# Editing a minibinder against a Paenibacillus S1 motif protein

The target was the S1 motif domain-containing protein from Paenibacillus.

Target sequence: MIYLCACEEPELGTYYFETDQDGVALRQIVIEEDGSRVTSHRKHELYHFMLAEHPIDLSDPSYERIPKARFEELWSEVLLATMEEWRQIKQALPIGQKVAGSIEAFFPQGTLVDLFEHRAVGLADTAFLKQHSPREWMYPGYKLTASVKGYDEINQWVLLDQTRMLDGERRVVER

Starting binder sequence: MDIDYEDIYKAIKKILYKILSEKGIKSDKPKFIRSQVMYLLYNEKFYDKVKKLLDNDDISEEEFYEKLEELVKEEFEN

Folding the sequences together gives this model.
Amino acid sequence: MIYLCACEEPELGTYYFETDQDGVALRQIVIEEDGSRVTSHRKHELYHFMLAEHPIDLSDPSYERIPKARFEELWSEVLLATMEEWRQIKQALPIGQKVAGSIEAFFPQGTLVDLFEHRAVGLADTAFLKQHSPREWMYPGYKLTASVKGYDEINQWVLLDQTRMLDGERRVVER
Amino acid sequence: MDIDYEDIYKAIKKILYKILSEKGIKSDKPKFIRSQVMYLLYNEKFYDKVKKLLDNDDISEEEFYEKLEELVKEEFEN
Repeated sequence: MIYLCACEEPELGTYYFETDQDGVALRQIVIEEDGSRVTSHRKHELYHFMLAEHPIDLSDPSYERIPKARFEELWSEVLLATMEEWRQIKQALPIGQKVAGSIEAFFPQGTLVDLFEHRAVGLADTAFLKQHSPREWMYPGYKLTASVKGYDEINQWVLLDQTRMLDGERRVVER
Repeated sequence: MDIDYEDIYKAIKKILYKILSEKGIKSDKPKFIRSQVMYLLYNEKFYDKVKKLLDNDDISEEEFYEKLEELVKEEFEN
């Protein structure tokens, strides 16, 4: 894993990334000028689940290499802010629990799912969903069912298996 | 057609940058563009129009993107 900072003008925000060796971002933190944070592990009201959309050019001098420890320190603070919420989610959603949700985003790690009755973020296998669903259902808002497989403690996401799209049903997303 | 959500997202993003550039608007901040793309993709009426284009077997992929650009421009013209 490679760790990067894009420390541009303060009014644009300071970007921190964890990438693979090809520059594909897996975790992101943006610290805005006012000190608020936009993170890849949770939905932002305006920006949704925000993660770099293209592989970062690792030779681009606008990106500074930073130590892993620096990124992990920032990420630990991010996780602390959602720690009590995460504890309650795991208590409410034991392994094997059947859940319903809707597609929110497509990340390199998988498909992010809103488990709306539990106020939780789920992670489903994108390749599995694409193989077993019409491609027009692979769009934000389409509903699915799944079972809790485990927990991603790195992102505080509920790992899902046995995912099944619900016959083209789409959740109306209100703004 | 072989057009998925990521193709639509990327196309709308390009169209928005083009619109802003044509109007001389300096806002090229990634977060602003992203918020506008998310607004359009989560707008039910806009999605319905895009879905109608996706379901139209009589248009090519090139024609789809041309019509998608027209839809995006309509949202910004009033």

All structures and binding outcomes described here were predicted by computation, and none was measured.

## 1. D4Y

With D4Y introduced, the predicted verdict for binding was improvement. In a loop near the binder's N-terminus, D4 had only grazed target R135, whereas Y4 rested against both R135 and E136. The salt bridge to R135 also passed from binder D2 to E6. The broad ring probably gave these long target side chains more surface to lie on. This candidate became the parent.

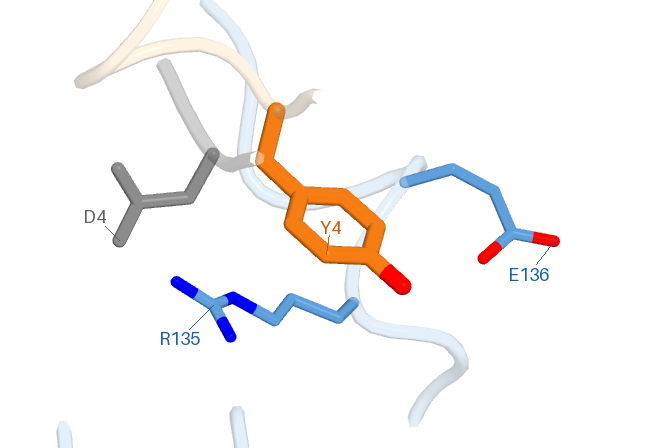
D4Y beside target R135 and E136, with the old side chain in gray, the new one in orange and target residues in blue. Throughout, dashed lines are the polar contacts of just the one model drawn; the description keeps to bonds found in a majority of the models.

## 2. L20A

Carrying L20A, the binder formed a modelled interaction far weaker than the parent's. L20, in binder helix 1, had no steady contact with the target, yet the candidate could not be placed reliably. Contacts did not explain this, though the leucine may have helped hold the binder's helices together. L20 was kept.

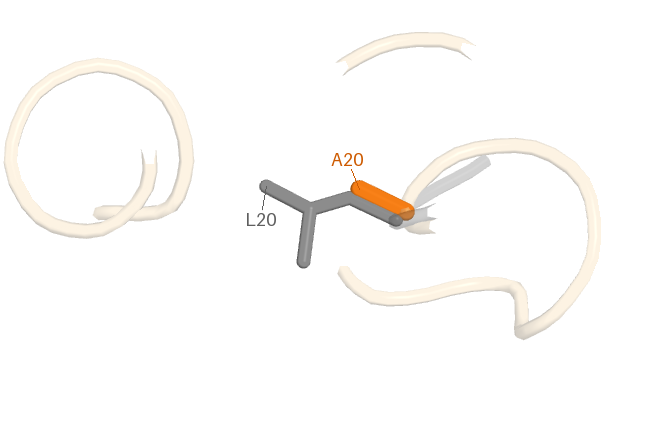
L20A laid onto the parent's pose, with no target residue close enough to draw.

## 3. R34L

For predicted binding, R34L was very harmful. From binder helix 2, R34 had hydrogen-bonded to the backbone of target Y47 and F49, lain against Y47 and M50, and formed a salt bridge with E53. With leucine, no convincing complex emerged. A short nonpolar side chain can supply neither the hydrogen bonds nor the charge, which likely accounted for the loss. R34 stayed.

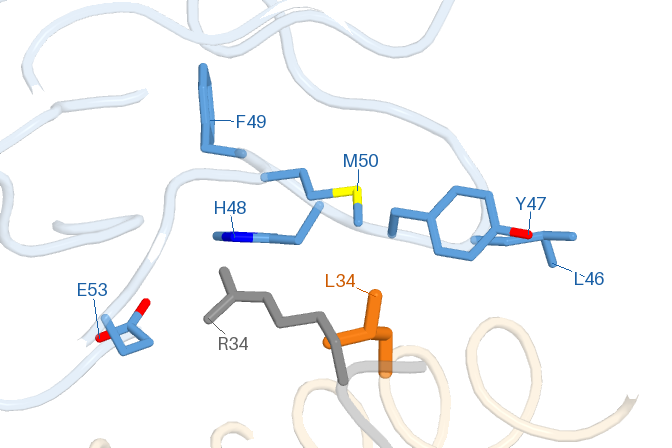
R34L with target Y47, F49, M50 and E53.

## 4. K29Q

When K29Q was introduced, the computed verdict was essentially no change. Binder K29, in a loop, had only brushed target L12, and glutamine made no lasting contact. The position seemed to contribute little to the interface, and the parent was retained.

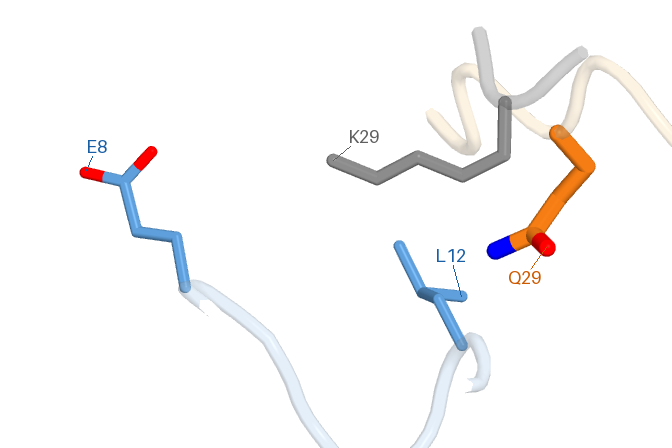
K29Q near target E8 and L12.

## 5. Y47L

With Y47L, the binder was expected to bind far more weakly than the parent. The binder's Y47, in helix 3, had leaned on target Y139 and R170 and hydrogen-bonded to Y142. The leucine candidate had no dependable placement, suggesting that hydrophobicity alone could not replace tyrosine's ring, reach and hydroxyl. The edit was dropped.

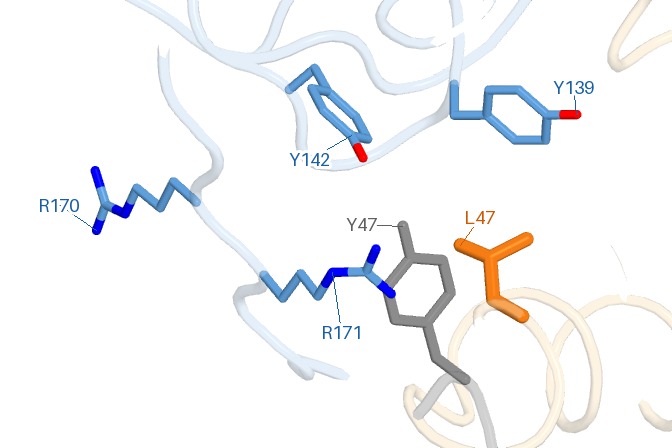
Binder Y47L with target Y139, Y142 and R170.

## 6. Y9W

Y9W was harmful to modelled binding. In binder helix 1, Y9 had both touched target E53 and hydrogen-bonded to it, while tryptophan kept the contact without the bond. Losing a polar partner for that carboxylate was a plausible cause, although other contacts moved too. Binder Y4 gained target K130 and M138, for example, while binder E6 lost its salt bridge to target R135. Y9 remained.

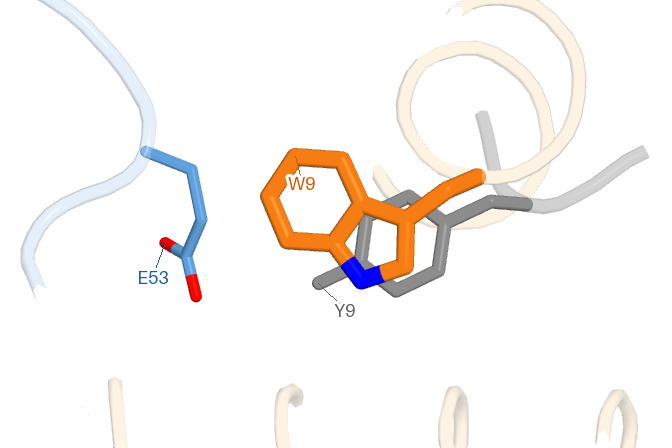
Y9W next to target E53.

## 7. M38R

Once M38R was introduced, the prediction was impaired binding. M38, in binder helix 2, had rested on target H48. Arginine kept that contact and added a hydrogen bond, but nearby binder S35 lost target L46 and Y47, and binder E6 lost its salt bridge to target R135. The longer, charged side chain may have disturbed the local fit by more than the new contacts repaid. The parent stood.

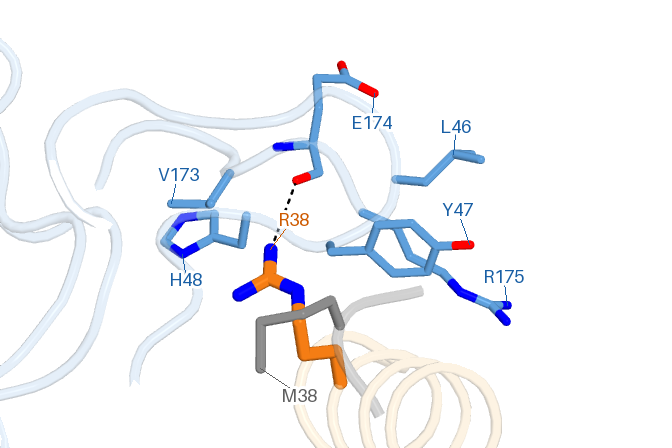
M38R among target L46, Y47, H48 and V173.

## 8. Y9R

Carrying Y9R, the binder formed a predicted interaction that roughly matched the parent's. Arginine stayed against target E53 and replaced the tyrosine's hydrogen bond with a salt bridge. Elsewhere, target R135 traded its salt bridge with binder E6 for hydrogen bonds to the backbone of binder M1 and I3. Either kind of polar link to E53 appeared to serve, and the edit was not adopted.

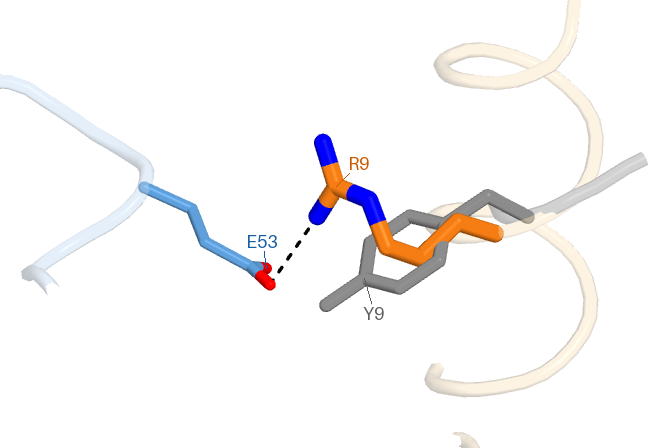
Y9R next to target E53.

## 9. K31R

For computed binding, K31R was inconsequential. In binder helix 2, K31 had hydrogen-bonded to the backbone of target L12, formed a salt bridge with E32 and lain along target Y47 and M50. Arginine reproduced all of this, adding only some packing against E32. Similar chemistry apparently gave a similar result, so the parent went unchanged.

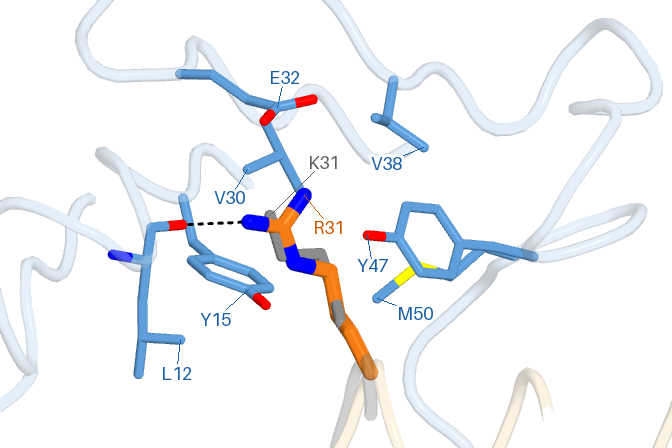
K31R with target L12, E32, Y47 and M50.

## 10. Y42N

With Y42N in place, the modelled verdict for binding was improvement. Y42, in binder helix 2, had contacted target H48, P140 and V173 and hydrogen-bonded to the backbone of E104. The smaller asparagine touched H48 and hydrogen-bonded to it.

The pose also shifted. The binder's N-terminal residues gained polar links to target R135 and Y139, while binder E6 lost R135 and binder Y47 lost its packing against target Y139 and its bond to Y142. The benefit may therefore have come from repositioning as much as from the amide. This candidate became the parent, carrying D4Y and Y42N.

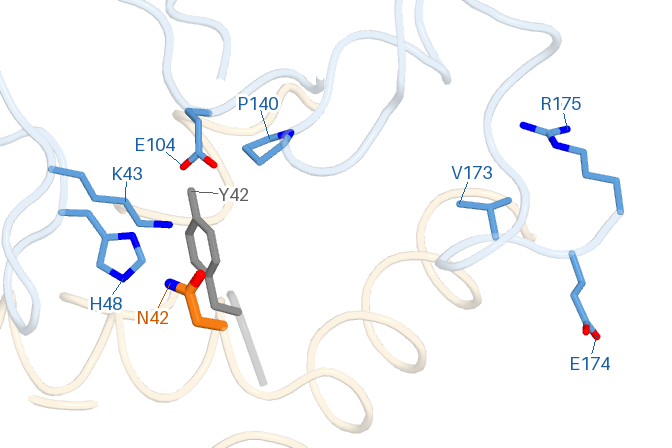
Y42N with target H48, E104, P140 and V173.

## 11. M38Y

Bearing M38Y, the binder was predicted to bind far more weakly than the parent. Methionine had lain against target H48, but tyrosine yielded no trustworthy arrangement of the complex. Together with M38R, this suggested that the site suited a flexible, nonpolar side chain and had little room for a larger one. M38 was kept.

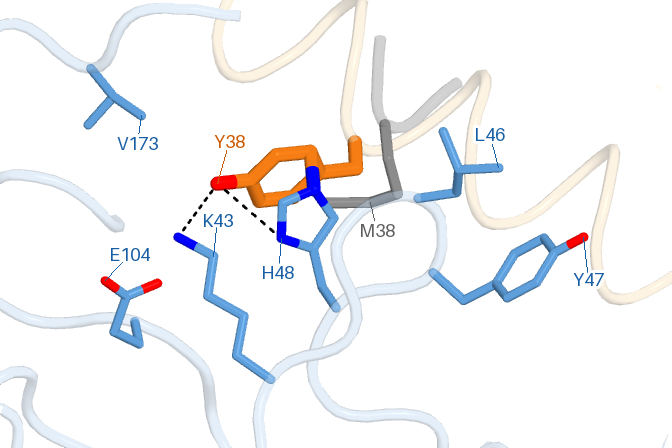
M38Y near target L46, Y47, H48 and E104.

## 12. L41I

L41I was beneficial for predicted binding. L41, in binder helix 2, had made no persistent target contact, whereas isoleucine settled against target Y139 and P140. Branching closer to the backbone may have fitted these rings better.

The pose moved again. Binder Y47 regained target Y139, binder Y4 touched target E136, and binder E44 formed a salt bridge with target R170, while the N-terminal links gained with Y42N disappeared. L41I joined the parent.

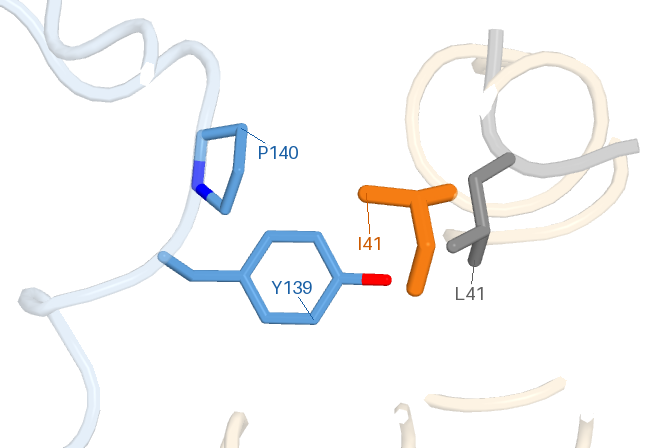
L41I beside target Y139 and P140.

## 13. Y5D

When Y5D was introduced, the computed verdict was severe impairment. Y5, in binder helix 1, had nestled against target F106, Y139 and P140, and with aspartate the binder found no reliable position. A small, charged group was probably a poor match for this largely nonpolar patch, since it covers little surface and is costly to remove from water. Y5 stayed.

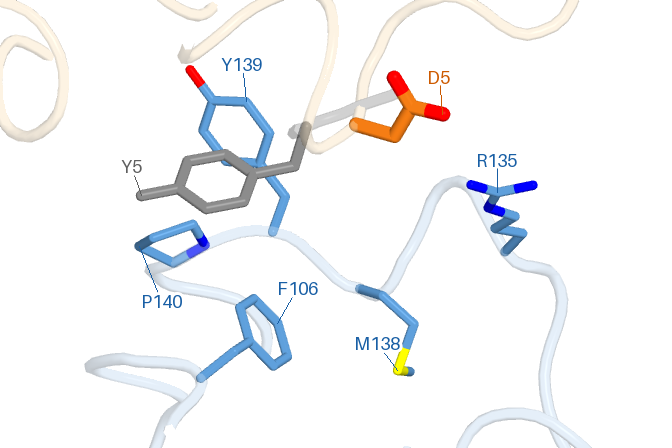
Y5D laid onto the parent's pose, with target F106, Y139 and P140.

## 14. K31M

Carrying K31M, the binder formed a modelled interaction stronger than the parent's. Methionine gave up the lysine's bonds to target L12 and E32 but stayed against target Y47 and M50. Meanwhile, binder N42 recovered a hydrogen bond to target H48, and binder Y4 lost target E136.

Lysine, arginine and methionine all shared the packing at position 31, which suggested that it mattered more than charge. A salt bridge does not always repay the cost of stripping water from its partners. K31M was carried forward.

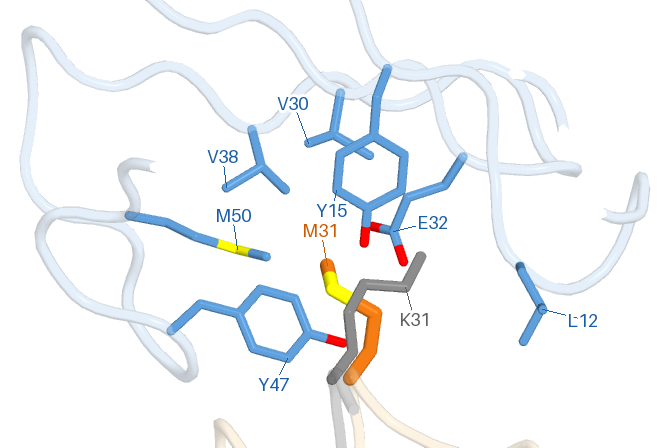
K31M with target L12, E32, Y47 and M50.

## 15. N42D

For expected binding, N42D was very harmful. Aspartate still hydrogen-bonded to target H48 but no longer packed against it, and new contacts from binder K29 and M31 did not compensate. Because asparagine and aspartate are nearly the same size, the negative charge was the likely problem, though the contacts alone did not explain so large a drop. N42 was retained.

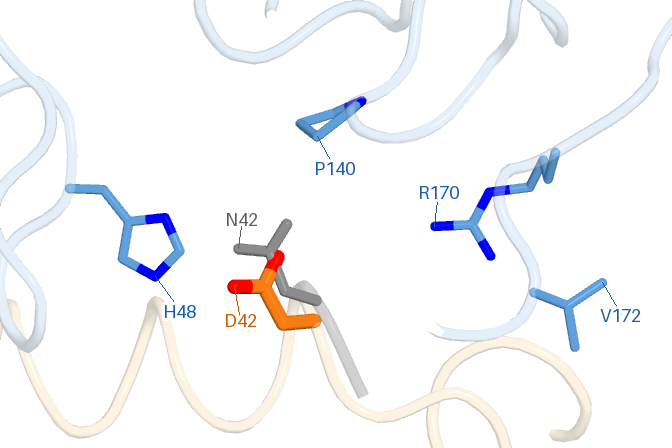
N42D near target H48, P140 and R170.

## 16. Y47D

With Y47D introduced, the predicted verdict for binding was a large impairment. Binder Y47 had lain against target Y139, Y142 and R170, with a hydrogen bond to Y142. Aspartate reached only Y139, touching and hydrogen-bonding to it, and binder I41 lost its own contact with that residue. As with Y47L, a shorter side chain seemed unable to span the site. The edit was discarded.

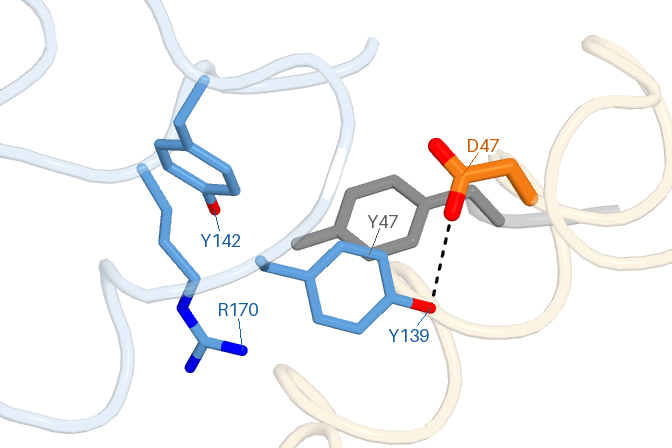
Binder Y47D with target Y139, Y142 and R170.

## What the predictions favor

The best design combined D4Y, K31M, L41I and Y42N. Its interface was modelled with confidence, and its predicted binding was far better than that of the starting binder.

Final sequence: MDIYYEDIYKAIKKILYKILSEKGIKSDKPMFIRSQVMYLINNEKFYDKVKKLLDNDDISEEEFYEKLEELVKEEFEN

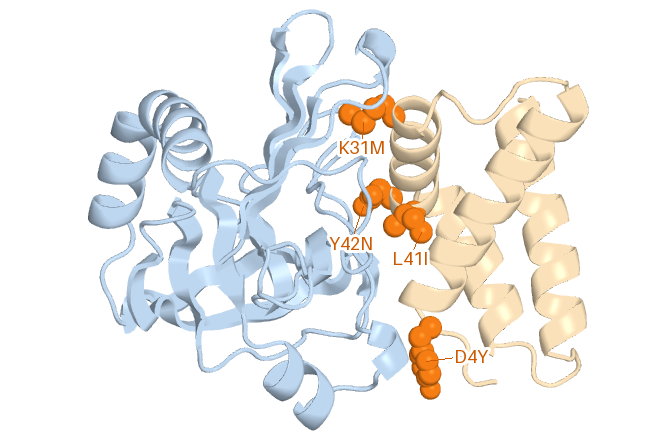
The final complex, with the target in pale blue, the binder in pale orange and side chains that differ from the start as orange spheres.

The predictions favored tyrosines at binder positions 5 and 47, the former against target F106, Y139 and P140 and the latter against target Y139, Y142 and R170. They also favored binder R34, which linked the backbone of target Y47 and F49 with E53. Target E53 took a further polar partner at binder position 9, where tyrosine and arginine served about equally.

Around these anchors, the preferred binder residues were an aromatic Y4 on target R135, a nonpolar M31 on target Y47 and M50, and a branched I41 on target Y139 and P140. Target H48 was best served by the binder's flexible M38 and small, neutral N42.

In the binder, the predictions argued against aspartate at 5, 42 or 47, leucine at 34 or 47, tryptophan at 9 and larger side chains at 38. They also argued against trimming L20, even though it made no steady contact with the target.